Design review of a minibinder for a DUF5666 domain-containing protein

The target is a DUF5666 domain-containing protein from Acidobacteriota, possibly one domain of it, with this sequence: MPAHRNGTVAGNVVRSWALVLGGTLLLSAPLLGHHTFSAYYLEEDTIEVEGDIVEFQYRNPHSWVHIQSEDAFGRPKTYAAEWGGTSQLERDGITKNTLRVGDSVRVWASPSRNPNDNRIRLKRIERRADGWQWRPTRRENR

The starting design is a helical minibinder of 68 residues: QSEVERRLASMRRRVSRWVAYWMEGLGLSEEEARAKLREILVYQYRRFRETGDPEAAYAVIILARALQ

Folding the sequences together gives this model.
């Protein structure tokens, strides 16, 4: 009849688990804040999307550009490109009027980790009519 | 001539997809979509005047027809 009542060892393991979980949760919350983009986007990957701006949301904490394009089969697909906040964009000379609905653009972006998600992280954009471009500084990528 | 027809057909398809996105994707009313088309028309007309870019002229033609 060996084995039962020595569940005190299991109790100690549960306490250790609770401390690890508690510590992990506290640390994870700030780290998730610092790694928001890498948590949702494949930041080592870059795709190129060519299409038309159908919406430009110039706002905080992040601006968004919606690009009407096509998927790999030629079917319509609109990408939602996450950009910087208005303070960062304004420092780079970008206002709500810099890009207009109907502008033809090329966008370089990191795709979502979820393949069913149309969100992408904008890394570079070119307005095709005149060759105007934006790309971030190295600090902005952080 | 056939190049112009191809460019106009391309622009018509693009404008049709913009409207579909606004109305079906964003839920905008026809009036709201038409307001966006008018804004783009004014912008493209100015672009054509300033640059002579034939793509702006094609946009003006298609948008004017869509707004009729």
């Amino acid at each position: 009849m060996p084995a039962h009542r020595n569940g005190t060892v299991a109790g100690n393991v549960v306490r250790s688990w609770a401390l690890v979980l508690g510590g992990t949760l506290l640390l994870s919350a700030p780290l998730l804040g610092h790694h928001t983009f890498s948590a949702y986007y494949l930041e080592e990957d870059t795709i190129e999307v060519e299409g038309d701006i159908v919406e430009f949301q110039y706002r905080n904490p992040h601006s968004w550009v919606h690009i009407q394009s096509e998927d790999a089969f030629g079917r319509p697909k609109t990408y939602a490109a996450e950009w910087g906040g208005t303070s960062q964009l304004e420092r780079d000379g970008i206002t709500k009027n810099t890009l207009r609905v109907g502008d033809s653009v090329r966008v370089w972006a990191s795709p979502s980790r979820n393949p069913n998600d149309n969100r992408i992280r904008l890394k570079r954009i070119e307005r095709r009519a005149d060759g105007w471009q934006w790309r971030p500084t190295r600090r902005e990528n952080r | 001539q056939s190049e112009v027809e191809r460019r106009l057909a391309s622009m018509r398809r693009r404008v049709s997809r913009w409207v579909a996105y606004w109305m079906e994707g964003l839920g905008l009313s026809e009036e709201e979509a038409r307001a966006k088309l008018r804004e783009i028309l004014v912008y493209q007309y100015r672009r054509f005047r300033e640059t002579g870019d034939p793509e702006a002229a094609y946009a003006v033609i298609i948008l004017a027809r869509a707004l009729q």

All structures and binding effects described here come from computation, not from measurement.

The binder sets two helices against the target's strands and an adjoining loop. On helix 1, R14 forms a salt bridge with target D52, while W18, Y21 and W22 gather around target V54. R17 lies along target Q68 and pairs with target E70. On helix 2, K36 pairs with target E55, I40 touches target V101, and Y43 and R46 sit by target R100. Every substitution below is in the binder and is judged against the working design, the best one up to that step.

Step 1. Q44E makes the modelled interaction weaker. On helix 2, Q44 only grazes target G102, and the glutamate makes no lasting contact. The binder shifts, gaining some contacts but losing the W18 hydrogen bond to target D52 and the R17 salt bridge to target E70. A negative charge may be unwelcome near target D103. The starting design stays.

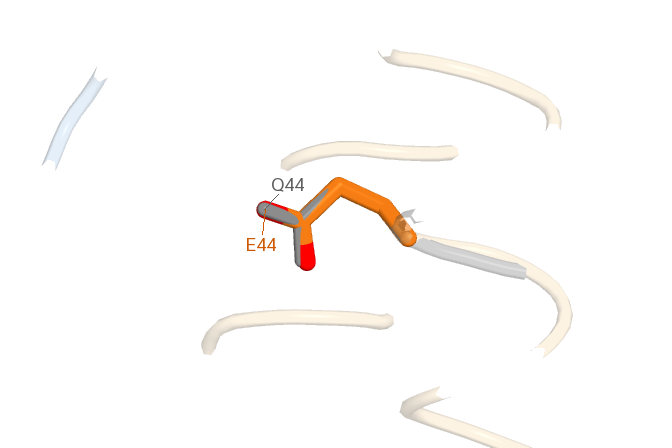
Q44E, with no target residue near enough to draw; in all close-ups the old side chain is gray, the new one orange and target residues blue. These views use one predicted model apiece and draw its polar contacts as dashes; a bond that most other predictions lack is treated as absent in the text.

Step 2. With Y43P and R46N, the modelled interface deteriorates sharply, and no reliable binding pose emerges. In the working design, Y43 rests against target R100 and D103 and hydrogen bonds to D103. Proline removes the ring and tends to break helices, which probably outweighs any relief from taking R46 away from the like-charged R100. Both are dropped.

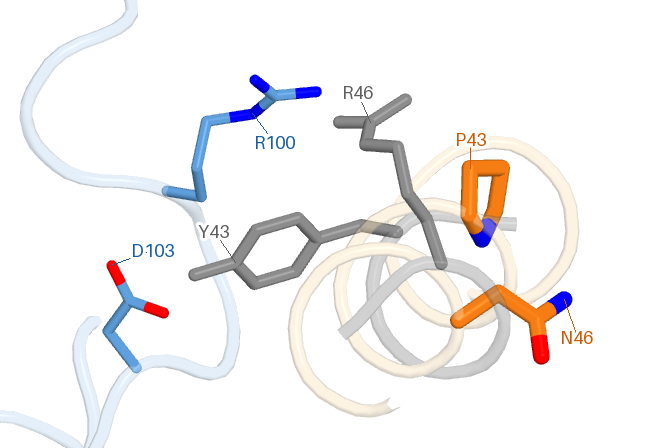
Y43P and R46N, overlaid on the earlier pose with target R100 and D103.

Step 3. W18T is predicted to diminish binding greatly and is discarded. The tryptophan covers target D52, V54 and G102 and hydrogen bonds to D52. Threonine is probably too short to do either job, and the model can no longer place the binder with confidence.

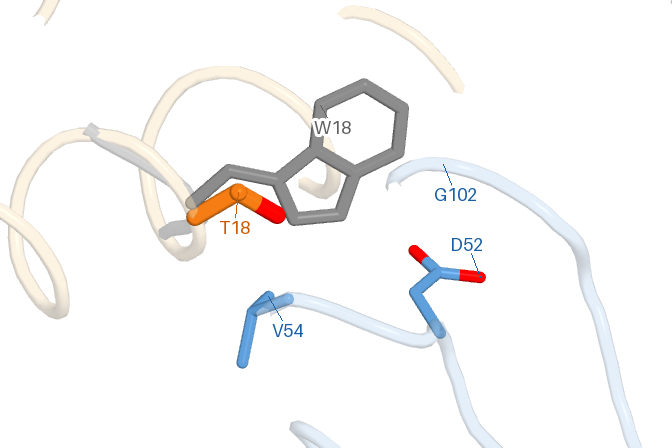
W18T, overlaid on the earlier pose with target D52, V54 and G102.

Step 4. The pair Y21T and K36Y ranks far worse, leaving the pose uncertain. Binder Y21 spans target V54 and T78 and hydrogen bonds to H66, while binder K36 supplies the salt bridge to target E55. Either loss could be responsible, and neither substitution is kept.

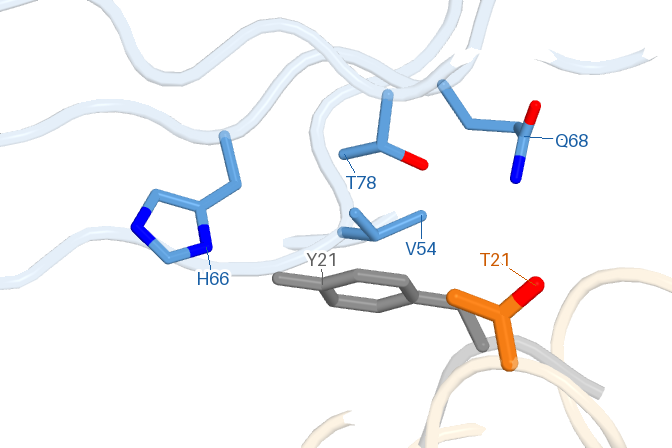
Y21T, overlaid on the earlier pose with target V54, H66, Q68 and T78.

Step 5. With R17L and G25T, the modelled interface improves. Leucine gives up the salt bridge to target E70 but keeps the contact with Q68 and adds P76, whose nonpolar ring plausibly suits it. Position 25 has no lasting target contact as either glycine or threonine. The visible change is thus at 17, though the credit cannot be divided. Both enter the working design.

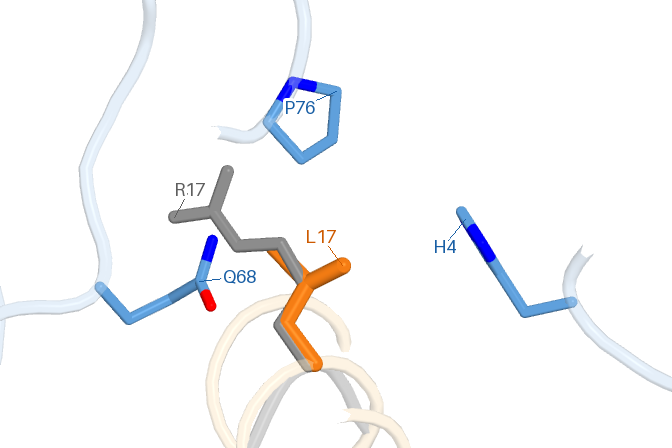
R17L with target H4, Q68 and P76, the old binder superposed on the new pose.

Step 6. Y43F is expected to hurt and is not adopted. The ring still meets target R100, but the hydrogen bond and packing with D103 disappear and the binder moves. Only a hydroxyl has been removed, which suggests that its bond to the aspartate helps hold helix 2 in place.

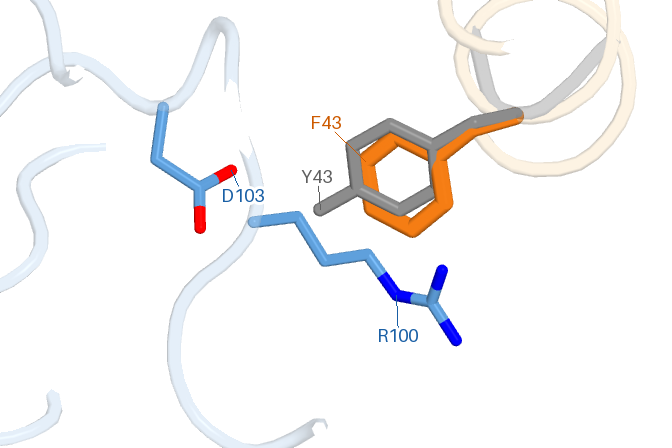
Y43F with target R100 and D103, the old binder superposed on the new pose.

Step 7. Combining W22Y with Y43F makes the modelled interaction much weaker, with no dependable pose. Binder W22 hydrogen bonds to the backbone of target V54, and tyrosine carries its donor in a different place. Since Y43F alone costs less, W22Y appears to add damage, at least in this combination. Both are set aside.

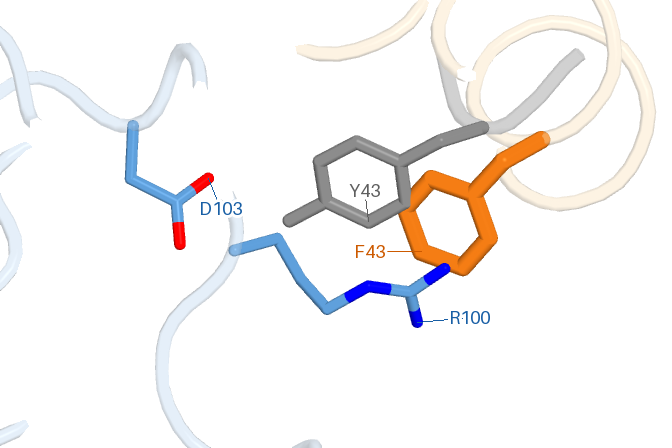
Y43F, overlaid on the earlier pose with target R100 and D103.

Step 8. Y21R ranks far worse. The pose shifts, and arginine retains contact with target T78 but loses the packing against V54 and the hydrogen bond to H66. A flexible, charged chain seems a poor replacement for a flat ring here, so the tyrosine stays.

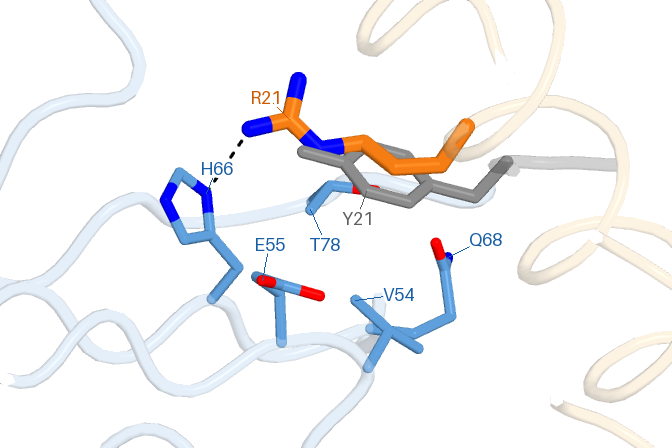
Y21R with target V54, E55, H66, Q68 and T78.

Step 9. R14Q is predicted to diminish binding severely and is rejected. Glutamine is shorter and neutral, so it cannot form the salt bridge with target D52. The binder has no well-defined placement afterward, suggesting that this charge pair anchors helix 1.

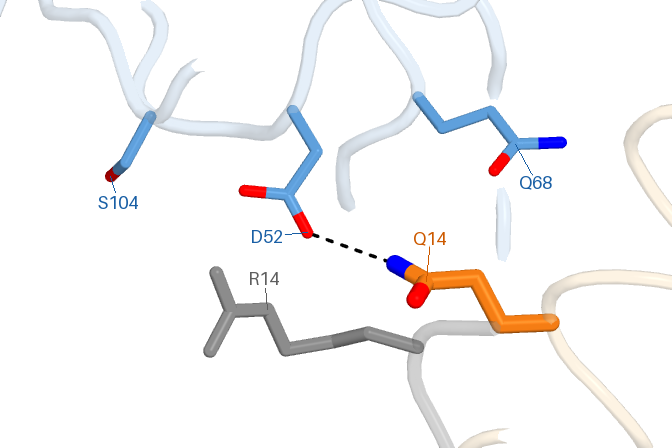
R14Q with target D52, Q68 and S104.

Step 10. The modelled interface deteriorates badly under R14H and Y43K, and no trustworthy pose remains. Histidine is short and mostly uncharged, an unlikely partner for target D52. Lysine could in principle pair with target D103, but it lacks the ring and brings positive charge toward R100. Both are discarded.

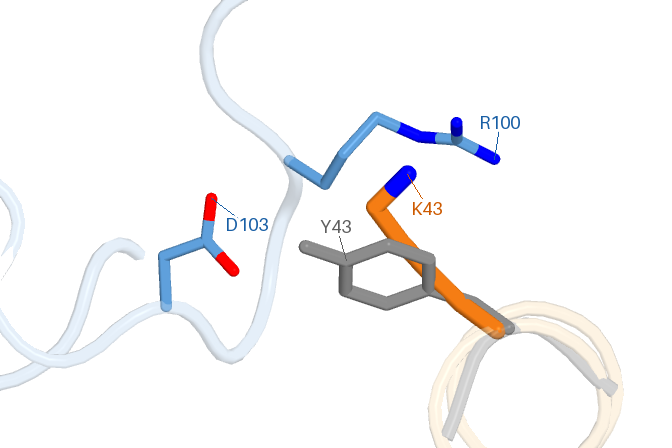
Y43K, overlaid on the earlier pose with target R100 and D103.

Step 11. L17F with E24M is expected to hurt a great deal, and the pose becomes unreliable. Phenylalanine may be too bulky for the leucine's place against target Q68 and P76. Binder E24 has no persistent target contact, so contacts do not reveal what methionine contributes. Neither is retained.

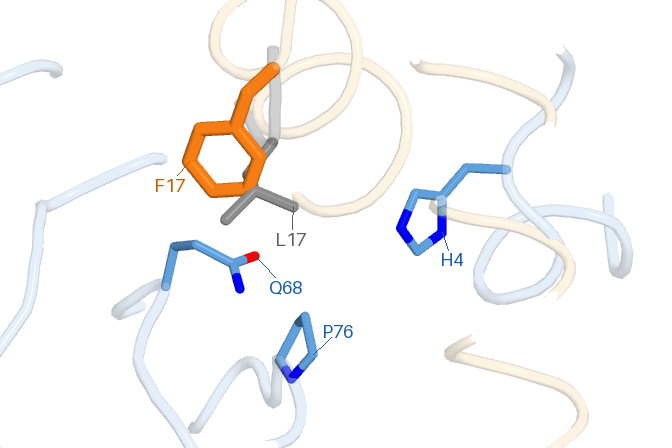
L17F, overlaid on the earlier pose with target H4, Q68 and P76.

Step 12. R14Q and I40E together rank far worse, without a credible pose, and are dropped. The salt bridge to target D52 is again removed, and a charge replaces the isoleucine that touches target V101. R14Q has this effect by itself, so the cost of I40E is unknown.

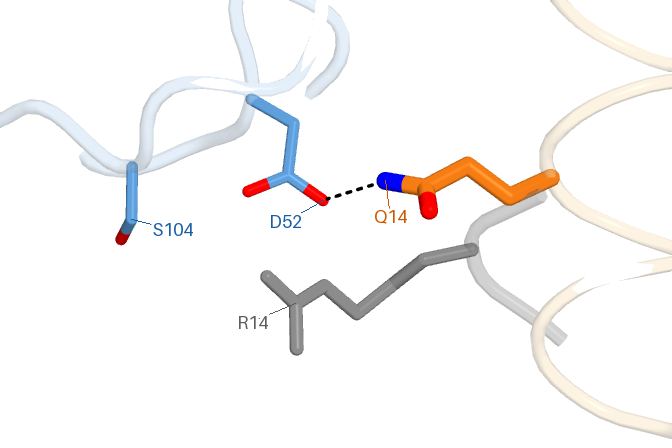
R14Q with target D52 and S104.

Step 13. R14Y and E24D leave the modelled interaction far weaker and the placement unresolved. Tyrosine offers target D52 no positive charge, like the glutamine and histidine tried earlier. That is the likelier cause, as binder position 24 has no stable target contact to lose. The working design is unchanged.

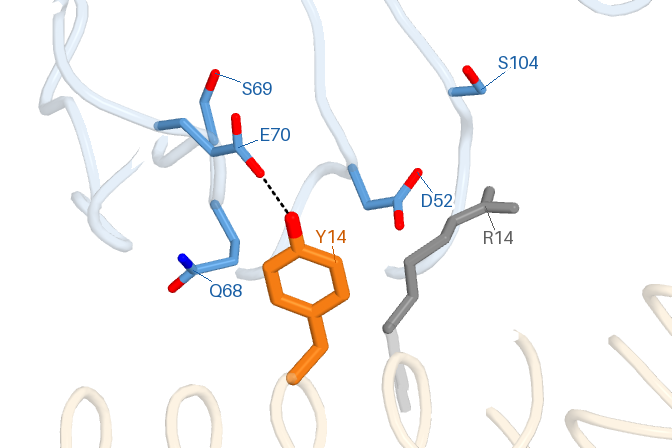
R14Y with target D52, Q68, S69, E70 and S104.

Step 14. W22T is predicted to diminish binding heavily and is not kept. Threonine has a hydroxyl, but probably cannot reach the backbone of target V54 as the tryptophan does. The model finds no convincing pose.

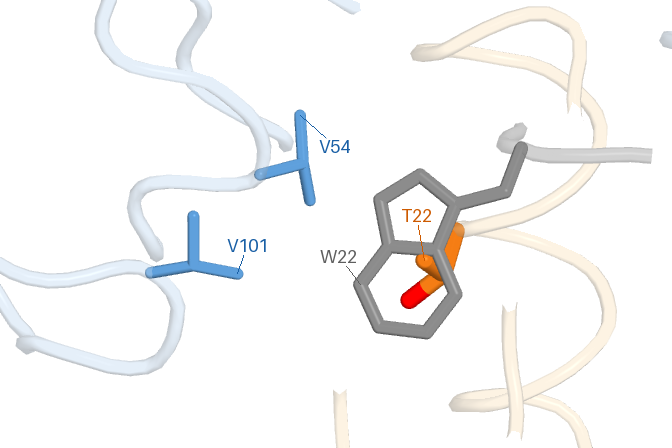
W22T, overlaid on the earlier pose with target V54 and V101.

Step 15. With R47M, the modelled interaction gets stronger. On helix 2, arginine only brushes target A129, whereas methionine settles against it. The binder shifts, bringing Y21 and L26 against target E55, with a new hydrogen bond from Y21. An uncharged, flexible chain plausibly suits this alanine, which follows target R127 and R128 in the sequence. R47M joins the working design.

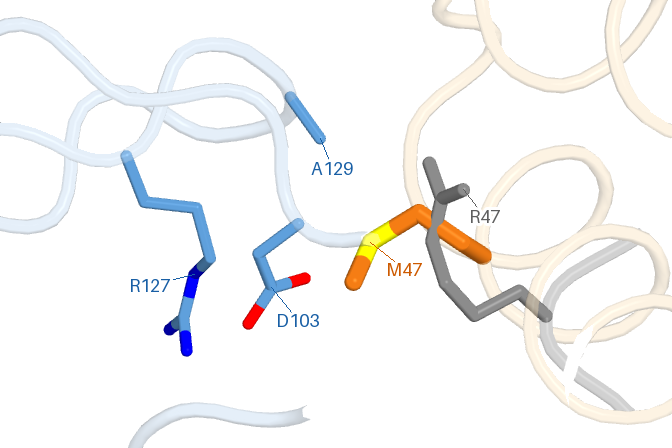
R47M with target D103, R127 and A129.

Step 16. L17Q with L26F ranks much worse. Glutamine only skims target Q68 and loses P76. Phenylalanine keeps target E55 and reaches Q57 and H66, but the binder moves, parting Y21 from target E55 and M47 from target A129. Added contacts in one place evidently do not make up for the losses, and both substitutions are rejected.

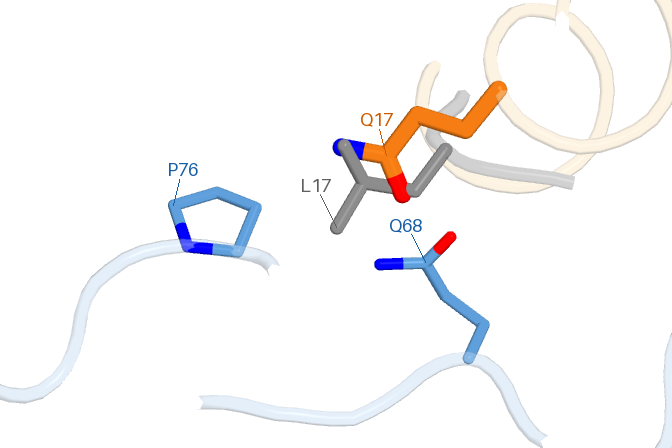
L17Q with target Q68 and P76.

Step 17. Y21K and E55I are expected to hurt severely, and no firm pose is found. Lysine replaces a ring that now touches target V54, E55, H66 and T78. The binder's own E55, on helix 3, lies against target R128, and isoleucine removes its complementary charge. Their separate effects are unknown, and neither goes forward.

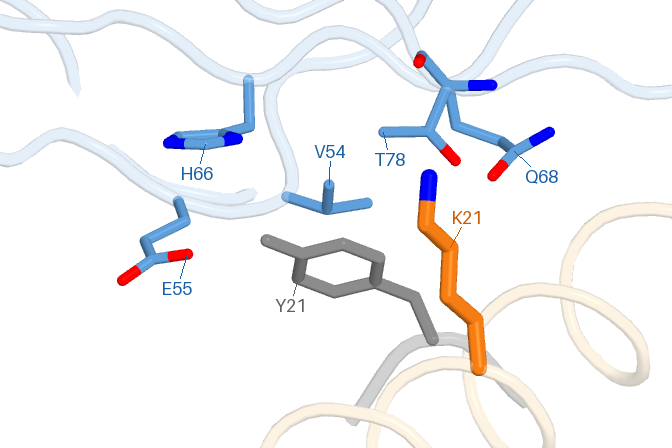
Y21K, overlaid on the earlier pose with target V54, E55, H66, Q68 and T78.

Step 18. Under Y21Q and Y43D the modelled interface deteriorates greatly, with no settled pose. Both helices lose a tyrosine. Glutamine can hydrogen bond but offers little surface to target V54 and T78, while aspartate puts a negative charge near target D103. Both are dropped.

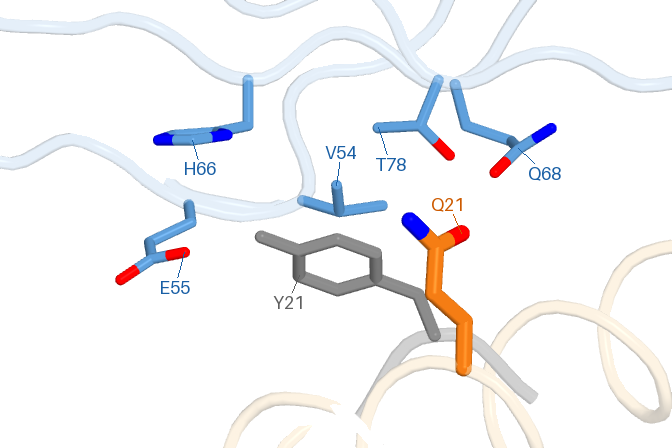
Y21Q, overlaid on the earlier pose with target V54, E55, H66, Q68 and T78.

Step 19. W22N ranks far worse, leaves the pose in doubt and is discarded. Here the tryptophan both bonds to the target V54 backbone and touches V101. Asparagine has a donor too, but as with threonine and tyrosine, the indole's particular shape and reach seem to be what is missing.

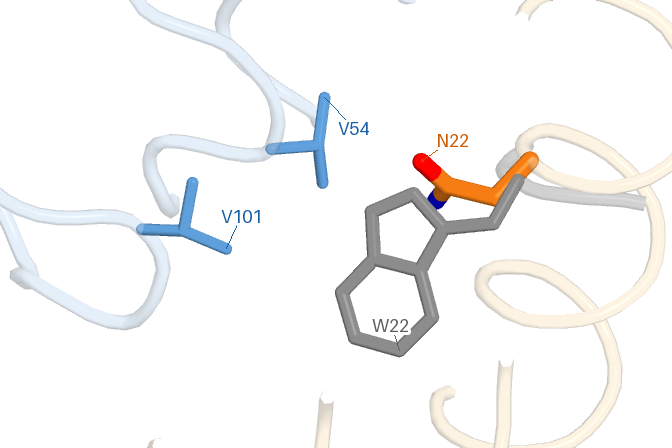
W22N, overlaid on the earlier pose with target V54 and V101.

The best design overall comes from step 15 and carries R17L, G25T and R47M. It ranks far better than the start, with a confidently predicted interface: QSEVERRLASMRRRVSLWVAYWMETLGLSEEEARAKLREILVYQYRMFRETGDPEAAYAVIILARALQ

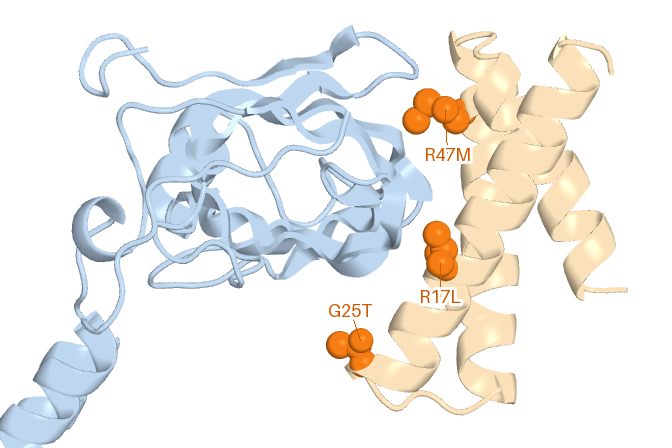
The final complex, with the target pale blue, the binder pale orange and the side chains that differ from the start as orange spheres.

Against this target, the predictions favor an aromatic center held by precise polar bonds. On helix 1 they favor arginine at 14 for target D52, tryptophan at 18 over D52 and V54, and tyrosine at 21 across V54 and T78, hydrogen bonded to target E55 and H66. Position 22 calls for tryptophan, bonded to the target V54 backbone. On helix 2 they favor tyrosine at 43, with its ring against target R100 and its hydroxyl on D103.

At the edges, the predictions favor medium-sized nonpolar side chains: methionine at 47 against target A129 and, less certainly because it arrives with G25T, leucine at 17 against target Q68 and P76. Binder I40 meets target V101, and binder D53 and E55 meet target R128, but none is tested alone. The predictions argue against removing the positive charge at 14, placing an acid at 44, or trading the central aromatics for small or flexible polar residues, even ones that can still hydrogen bond.